# Side-chain swaps in a minibinder against ribonuclease VapC

The target is ribonuclease VapC from Actinomycetota.

Target sequence: MTSRPVVYVDTSALGALLIDRPESEALLAWLDLDAATLVSSDLLEAELRRLAIREGLDQADVTALLDGVSLAALDRAVFRNAGLLPMPYLRALDALHLEAAIRLDADAVLTYDRRLGEAADAAGLGVIAPGTARHRPA

Starting binder: SAEDALSDEGMAMFEEDLDDAWDEFRRRAAARMARDGSDDYTDEDLADLDRLLDEALRYFFENFWPPARR

Predicted structure:
């Protein structure tokens, strides 16, 4: 019963709270446990606000979701170091998320993106995906 | 405008340009490693990466990053 795990959240996870998905109910139940400190980066906000525009959703709903997440700024060092990650299959935005998670000392990544989950696992981070077979709590 | 920079097209271009810069860096570094028989990046390799990133992302870094704060 020490400190709460630090969990980095990506767009696939919080997007499931804006757009009803099969996983949305399990994700809400997991969040209701309030067992983790949620962190992410400015990339999450940029991606979620674009998702809301594409789907015709209220920006206030994005703001409400982000209220529960601590966002770190991405600097030029993150862009450089993400390119040094050994997972060549990892596309640029997911590589930025993984590098940000590592820099923030996250214990796990909350994501429904298969490639990011595999890369996080390979980097020694837990993978949290409530409602799927890949769910591995931190 | 900020809206245009964060459009779906703008984000896709950003991701593609970043991936391309990283891919070129890896190609150059692998070729050098094959010639030298080493398995580590050198300071020169990392300077190459910085230059490739500067060239690929100059517009984005000068106009859109970091995102405006609220």
């Amino acid at each position: 019963m020490t400190s709460r795990p630090v969990v980095y959240v990506d767009t696939s996870a919080l997007g499931a709270l804006l757009i009803d998905r099969p996983e949305s109910e399990a994700l809400l139940a997991w969040l209701d446990l309030d067992a983790a400190t949620l962190v992410s980066s400015d990339l999450l906000e940029a991606e979620l606000r674009r998702l809301a525009i594409r789907e015709g959703l209220d920006q206030a709903d994005v703001t409400a979701l982000l209220d529960g997440v601590s966002l770190a700024a991405l600097d030029r060092a993150v862009f450089r170091n993400a390119g040094l990650l050994p997972m060549p299959y990892l596309r640029a935005l997911d590589a930025l998320h993984l590098e940000a998670a590592i820099r923030l000392d996250a214990d796990a990544v909350l994501t429904y993106d298969r490639r990011l989950g595999e890369a996080a696992d390979a980097a020694g981070l837990g993978v949290i995906a409530p409602g799927t077979a890949r769910h591995r709590p931190a | 405008s900020a809206e245009d920079a964060l459009s779906d097209e703008g984000m896709a271009m950003f991701e593609e340009d970043l991936d391309d810069a990283w891919d070129e860096f890896r190609r150059r570094a692998a070729a050098r490693m094959a010639r030298d028989g080493s398995d580590d990046y050198t300071d020169e390799d990392l300077a190459d990466l910085d230059r490739l990133l500067d060239e690929a992302l100059r517009y984005f870094f000068e106009n859109f990053w970091p995102p405006a704060r609220r």

All structures and binding outcomes here are predicted from modeled target–binder complexes, not measured.

## Design 1: S1N, M11F and W22F

Q: What happens when the binder takes S1N at its N-terminus, along with M11F and W22F in helix 1?

A: Predicted affinity increases, and this design becomes the reference, the best so far and the base for further swaps. Binder M11 touched only target L93, whereas F11 also reaches L43, A46 and E47. Binder F22 stays against target A82, G83 and A92 but gives up tryptophan's contact with A95 and its hydrogen bond to the F79 backbone. Position 1 has no lasting partner either way. The wider reach of F11 is a plausible cause, but the swaps cannot be separated.

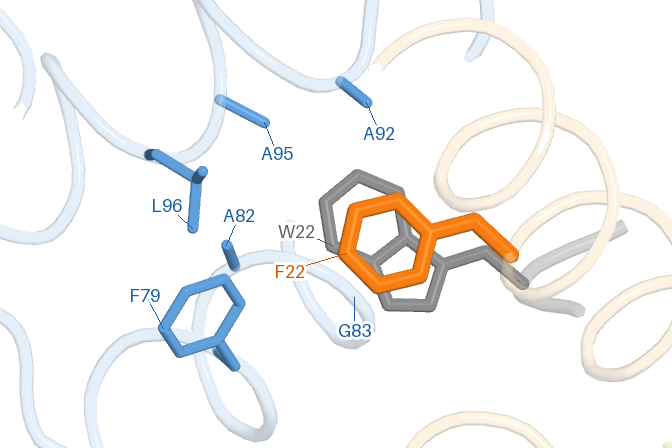
W22F, with the old side chain in gray, the new in orange, and target F79, A82, G83, A92, A95 and L96 in blue. Each close-up shows one of several predicted models, with close polar atoms joined by dashes; the description keeps to bonds found in a majority of the models.

## Design 2: L46I

Q: Does L46I, which moves a side-chain branch in helix 2, make a difference?

A: It outperforms the reference in silico and is carried forward. Leucine rested against target L84 alone, while isoleucine also meets R80. Its shape may better fit the nonpolar stretch of that arginine's side chain.

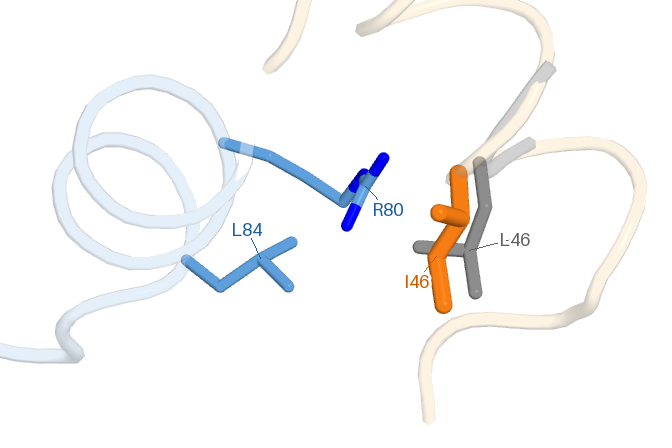
L46I beside target R80 and L84.

## Design 3: F11E

Q: How does the binder fare with F11E, an acid in place of a ring in helix 1?

A: Predicted affinity decreases sharply, so F11 stays. In the reference, the ring lies against target L43, E47, R50 and L93. Glutamate keeps only R50 and brings its negative charge close to E47. Lost nonpolar contact and repulsion probably both contribute.

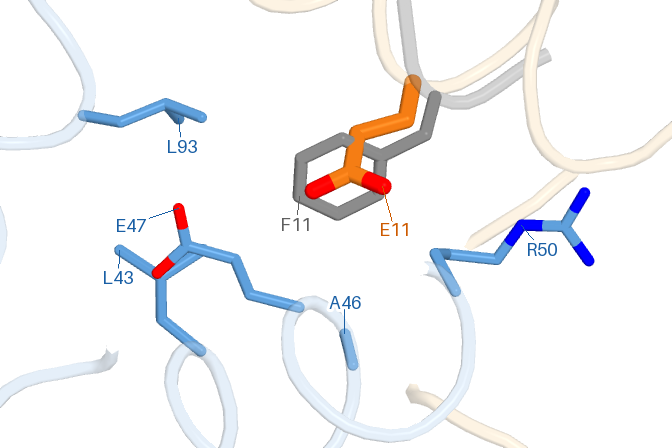
F11E among target L43, A46, E47, R50 and L93.

## Design 4: E3F

Q: What about E3F, a ring in place of an acid in the binder's N-terminal loop?

A: This design outperforms the reference in silico and replaces it. Glutamate had no consistent partner, but phenylalanine settles against target D42, L43, A46 and L74. Binder N1 also gains a hydrogen bond to the target D42 backbone, while binder W65 leaves D42 and L43. The ring seems to anchor the loop on a largely nonpolar patch.

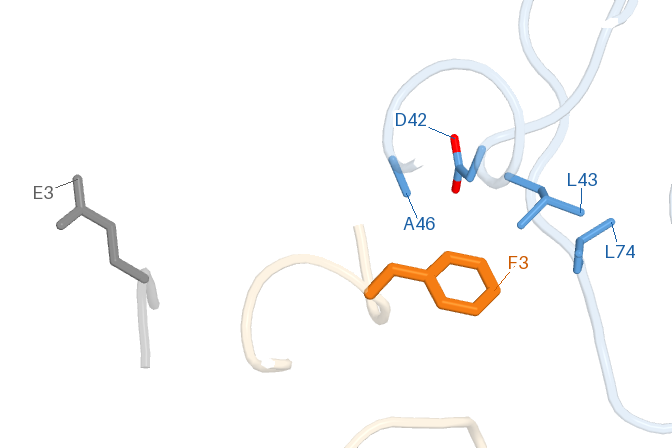
E3F near target D42, L43, A46 and L74, with the old binder overlaid on the new pose.

## Design 5: F25Y

Q: F25Y adds a hydroxyl to a ring in helix 1. What follows?

A: A decrease in predicted affinity follows, and F25 is retained. Both rings contact target L84, so the contacts offer no clear explanation. One possibility is that a polar hydroxyl is poorly accommodated beside that leucine.

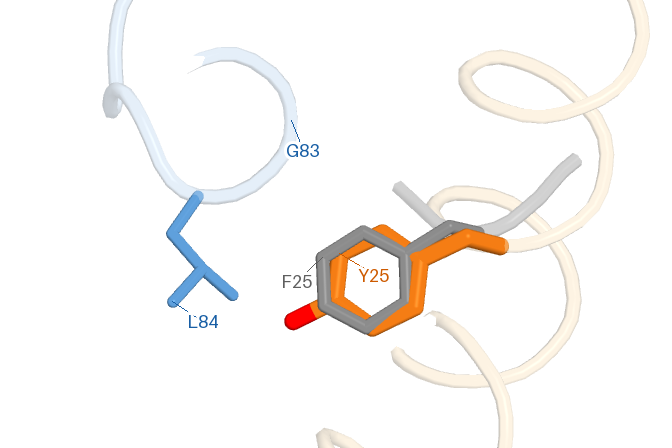
F25Y next to target G83 and L84.

## Design 6: D4L, E15N and E55A

Q: What comes of combining D4L in the N-terminal loop, E15N in helix 1 and E55A in helix 2?

A: Predicted affinity is about the same, and the reference stands. Binder L4 picks up target E45 and A46, N15 touches target L93 as glutamate did, and position 55 remains unengaged. The swaps may each matter little, or their effects may cancel.

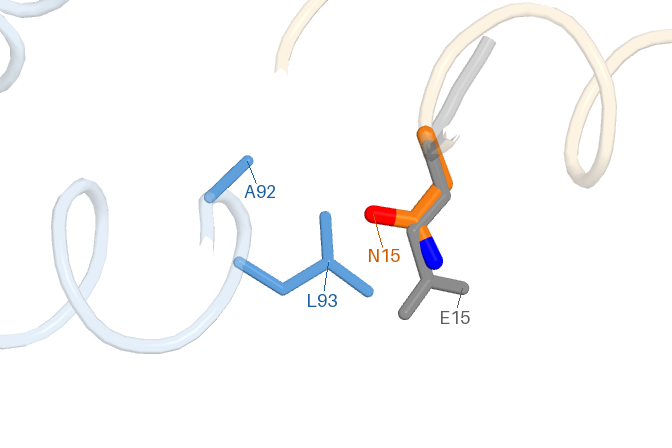
E15N with target A92 and L93.

## Design 7: S38R

Q: Does S38R, a positive charge in the loop between the binder's helices, change anything?

A: The design performs much like the reference in silico and is not adopted. Neither serine nor arginine holds a contact with the target here, which probably explains the indifference.

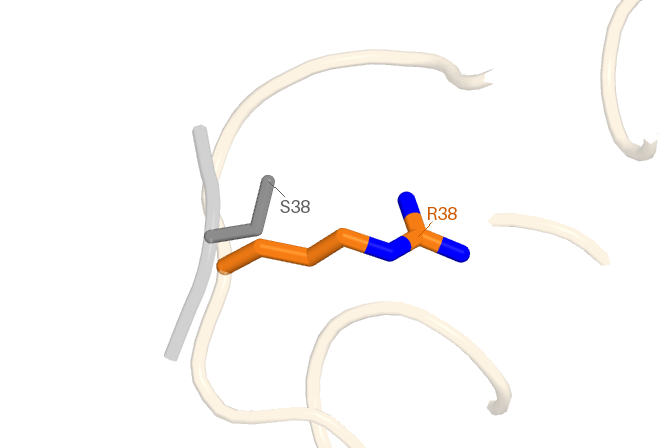
S38R, with no target residue near enough to draw.

## Design 8: L53G

Q: What is the effect of L53G, which removes a side chain from helix 2?

A: It underperforms in silico, so the binder keeps L53. Leucine lay against target F79 and R80, whereas glycine only grazes F79. The binder also sits differently, with its N1 and F3 losing target D42 as other contacts form. A gap in the interface and glycine's tendency to destabilize helices are both plausible causes.

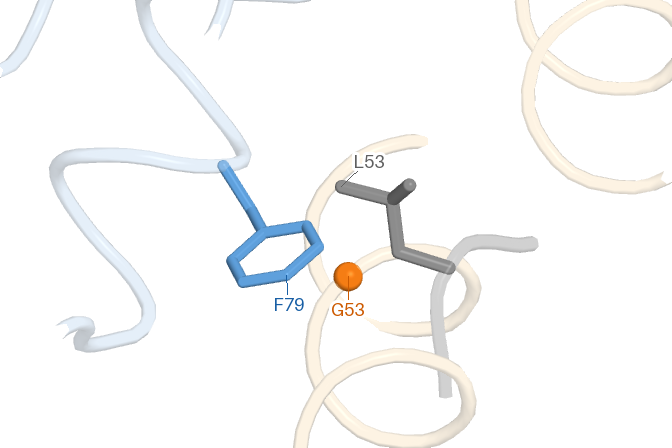
L53G near target F79, with the old binder overlaid on the new pose.

## Design 9: D40E

Q: And if D40E lengthens an acid in the loop between the helices?

A: Predicted affinity hardly moves, and the reference is kept. Neither acid engages the target. Elsewhere, binder D23 gains a salt bridge to target R91 and contacts around target R50 rearrange, with no evident net effect.

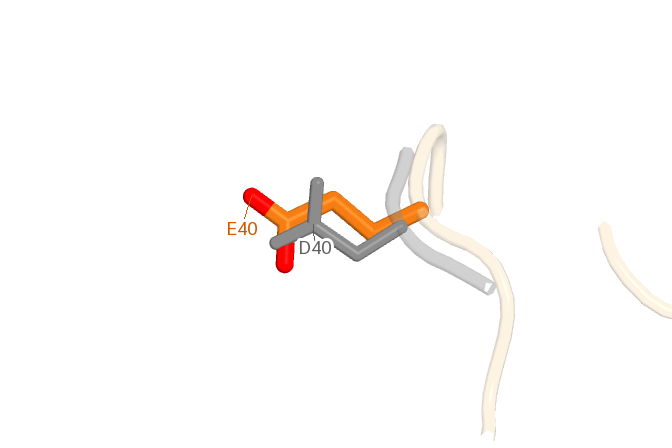
D40E, with no target residue within drawing range.

## Design 10: F11A

Q: Where does F11A, a small nonpolar residue in helix 1, leave the design?

A: It underperforms by a wide margin in silico and is set aside. Alanine touches target R50 but no longer reaches L43, E47 or L93. Since no charge is introduced, losing the ring appears costly even without the repulsion suspected in F11E.

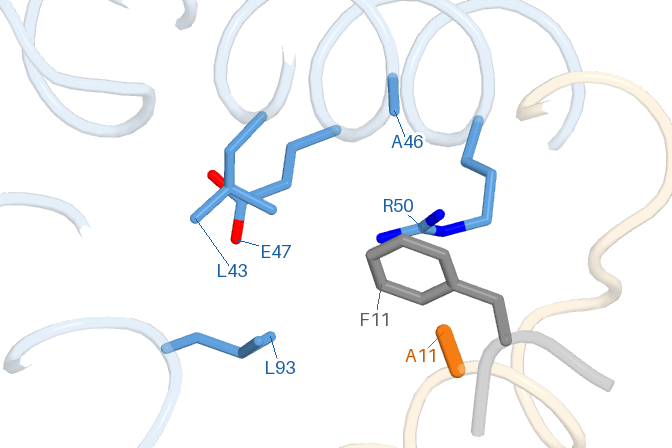
F11A amid target L43, A46, E47, R50 and L93.

## Design 11: W65R

Q: How does W65R, in the binder's C-terminal loop, compare with the reference?

A: The two are roughly level in silico, and W65 stays. Tryptophan contacted target L74, D75 and F79, while arginine finds no stable partner. Those contacts seem dispensable: a large residue can sit at an interface without contributing much.

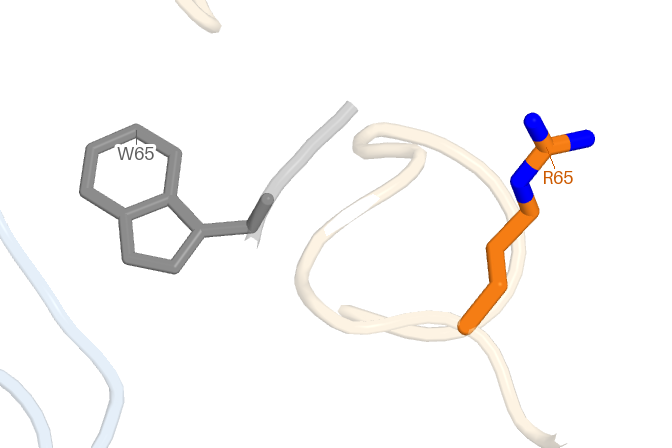
W65R, with the old binder overlaid on the new pose and no target residue close enough to show.

## Design 12: F11G

Q: What does F11G, a glycine in helix 1, do?

A: It brings a large decrease in predicted affinity, leaving the reference in place. Of the ring's contacts with target L43, E47, R50 and L93, only a faint brush with R50 survives. Binder S7 and D8 also lose their backbone hydrogen bonds to that arginine. Glycine may loosen the helix, but the alanine result suggests that missing bulk is explanation enough.

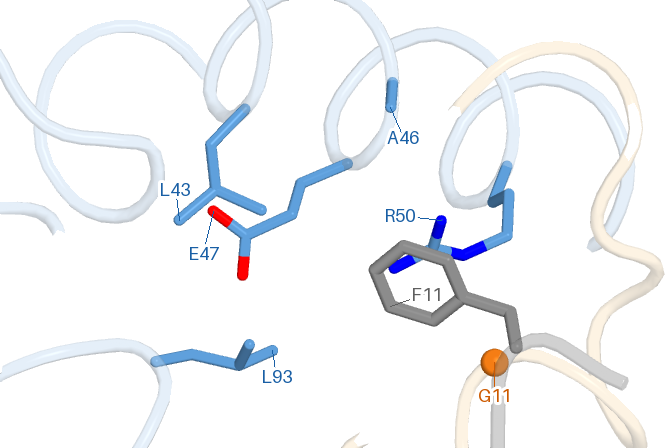
F11G with target L43, A46, E47, R50 and L93.

## Design 13: E15P

Q: How does the design respond to E15P, further along helix 1?

A: Predicted affinity decreases, and E15 remains. Proline still touches target L93, but binder S7 and D8 lose backbone hydrogen bonds to target R50. Asparagine was tolerated here alongside other swaps, so the likelier problem is proline itself, which lacks the backbone hydrogen-bond donor a helix uses.

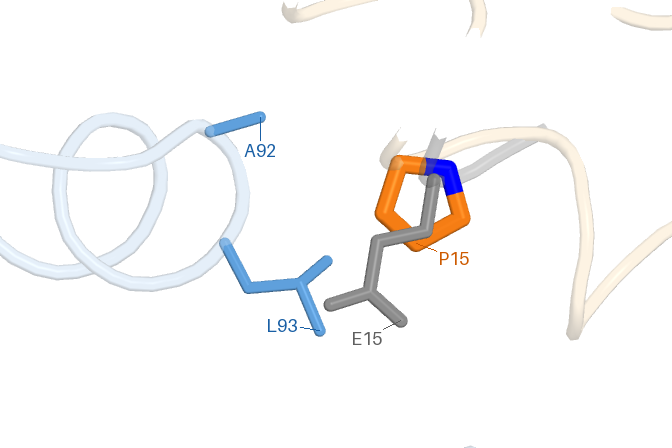
E15P beside target A92 and L93.

## Design 14: F25M

Q: F25M exchanges a ring in helix 1 for a flexible nonpolar chain. Which way does it go?

A: The design underperforms in silico and is dropped. Phenylalanine sat against target L84, while methionine only skims G83 and L84. Together with F25Y, this suggests a preference for a ring without a polar group.

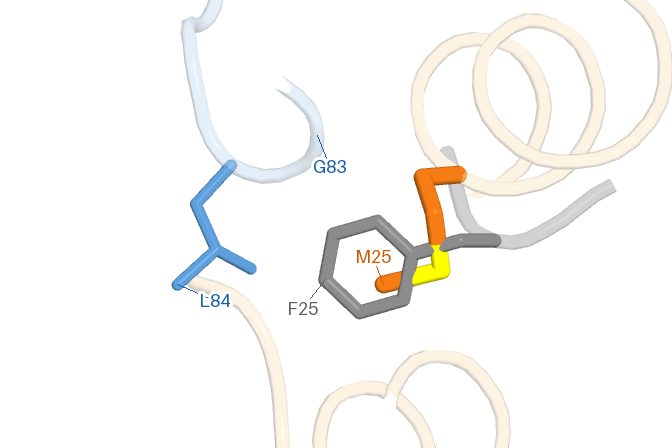
F25M near target G83 and L84.

## Design 15: F11L, L49M and D54E

Q: What results from F11L in helix 1, together with L49M and D54E in helix 2?

A: Predicted affinity decreases, so none is kept. Binder L11 retains target E47 and L93 but misses L43 and R50. Binder M49 preserves leucine's contacts with target R80, G83 and L84, while E54 loses aspartate's salt bridge to target R76. Reduced coverage at position 11 would fit the other swaps there, though this design does not isolate it.

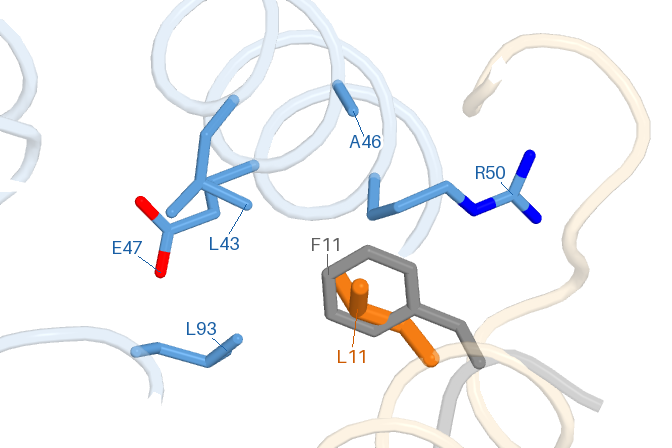
F11L among target L43, A46, E47, R50 and L93.

## Design 16: A12L, E15M and L49Q

Q: Suppose helix 1 takes A12L and E15M while helix 2 takes L49Q. What then?

A: The combination underperforms in silico, and the reference holds. Binder L12 loses alanine's marginal contact with target R50, and M15 reaches target L96 as well as L93. Binder Q49 keeps target L84 but loses R80 and G83, and binder F11 slips off target L93. A polar residue may suit position 49 poorly, but no single swap can be blamed.

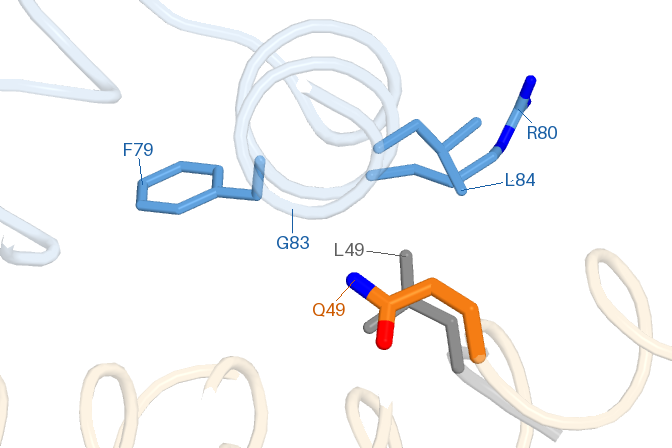
L49Q with target F79, R80, G83 and L84.

## Design 17: A12E, F14Y and Y41F

Q: How do A12E and F14Y in helix 1 fare alongside Y41F in the connecting loop?

A: Predicted affinity decreases steeply, and the swaps are discarded. Binder F14 leaned on target F79, but Y14 makes no lasting contact, and neither does E12. Binder F41 meets target L84 just as tyrosine did. Losing F79 may contribute, although the contacts alone do not account for so large a drop.

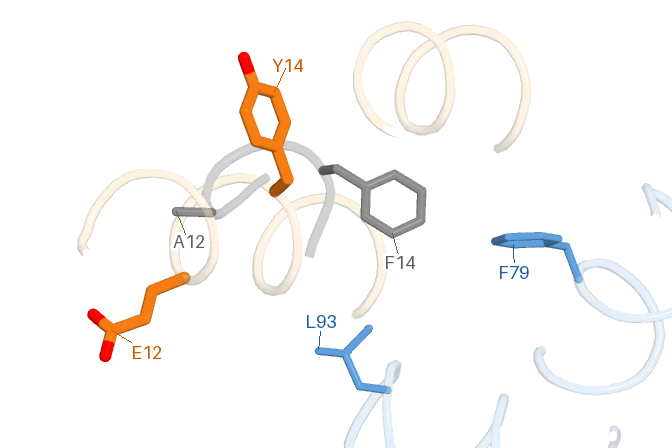
F14Y and A12E, shown with target F79 and L93.

## Design 18: D54Q

Q: What does D54Q, which removes a charge from helix 2, do to the design?

A: Predicted affinity is essentially unchanged, so the binder keeps D54. The salt bridge to target R76 becomes a hydrogen bond, suggesting that a charge is not essential at this position.

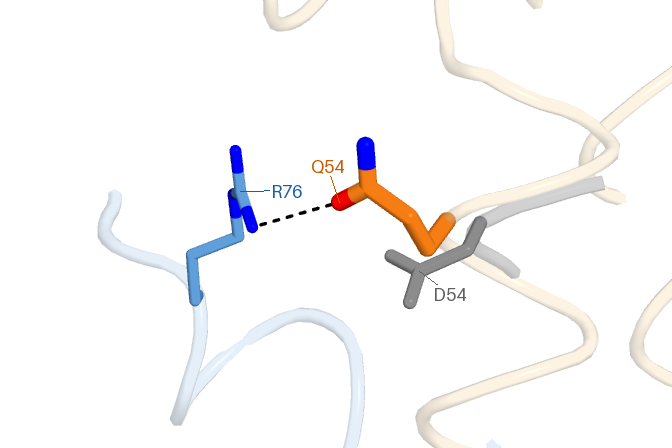
D54Q beside target R76.

## The resulting binder

Design 4 is the best overall and far outperforms the starting binder in silico. It carries S1N, E3F, M11F, W22F and L46I.

Final sequence: NAFDALSDEGFAMFEEDLDDAFDEFRRRAAARMARDGSDDYTDEDIADLDRLLDEALRYFFENFWPPARR

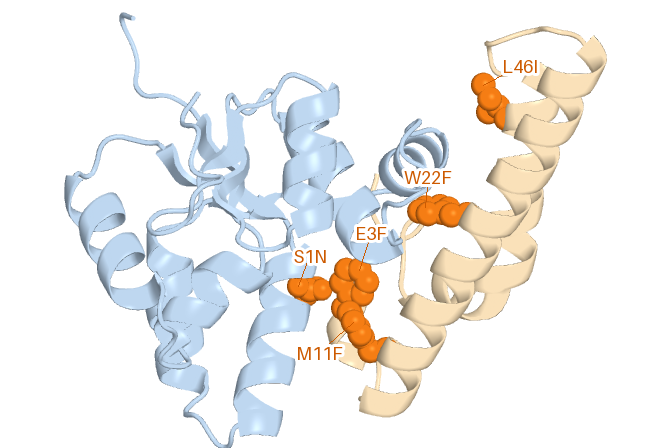
The whole final complex, with the target in pale blue, the binder in pale orange, and side chains that differ from the start as orange spheres.

## What this target wants from a binder

The predictions favor phenylalanine at binder position 11, against target L43, E47, R50 and L93, and at position 3, against target D42, L43, A46 and L74. They also favor phenylalanine at 25 beside target L84, leucine at 53 against target F79 and R80, and isoleucine over leucine at 46, although I46 holds no steady contact in the final model. Nonpolar F14, F22 and L49 in the binder look worth keeping, but were changed only alongside other swaps.

In the modeled complex, binder L18, L57 and F61 also cover target F79, while binder D8 pairs with target R50, D19 with R91, and D50 with R76 and R80. Their importance is untested. Binder positions 38, 40, 54 and 65 tolerate the swaps tried.

Above all, the predictions argue against a small or acidic residue at binder position 11. They also disfavor tyrosine or methionine at 25, proline at 15 and glycine at 53.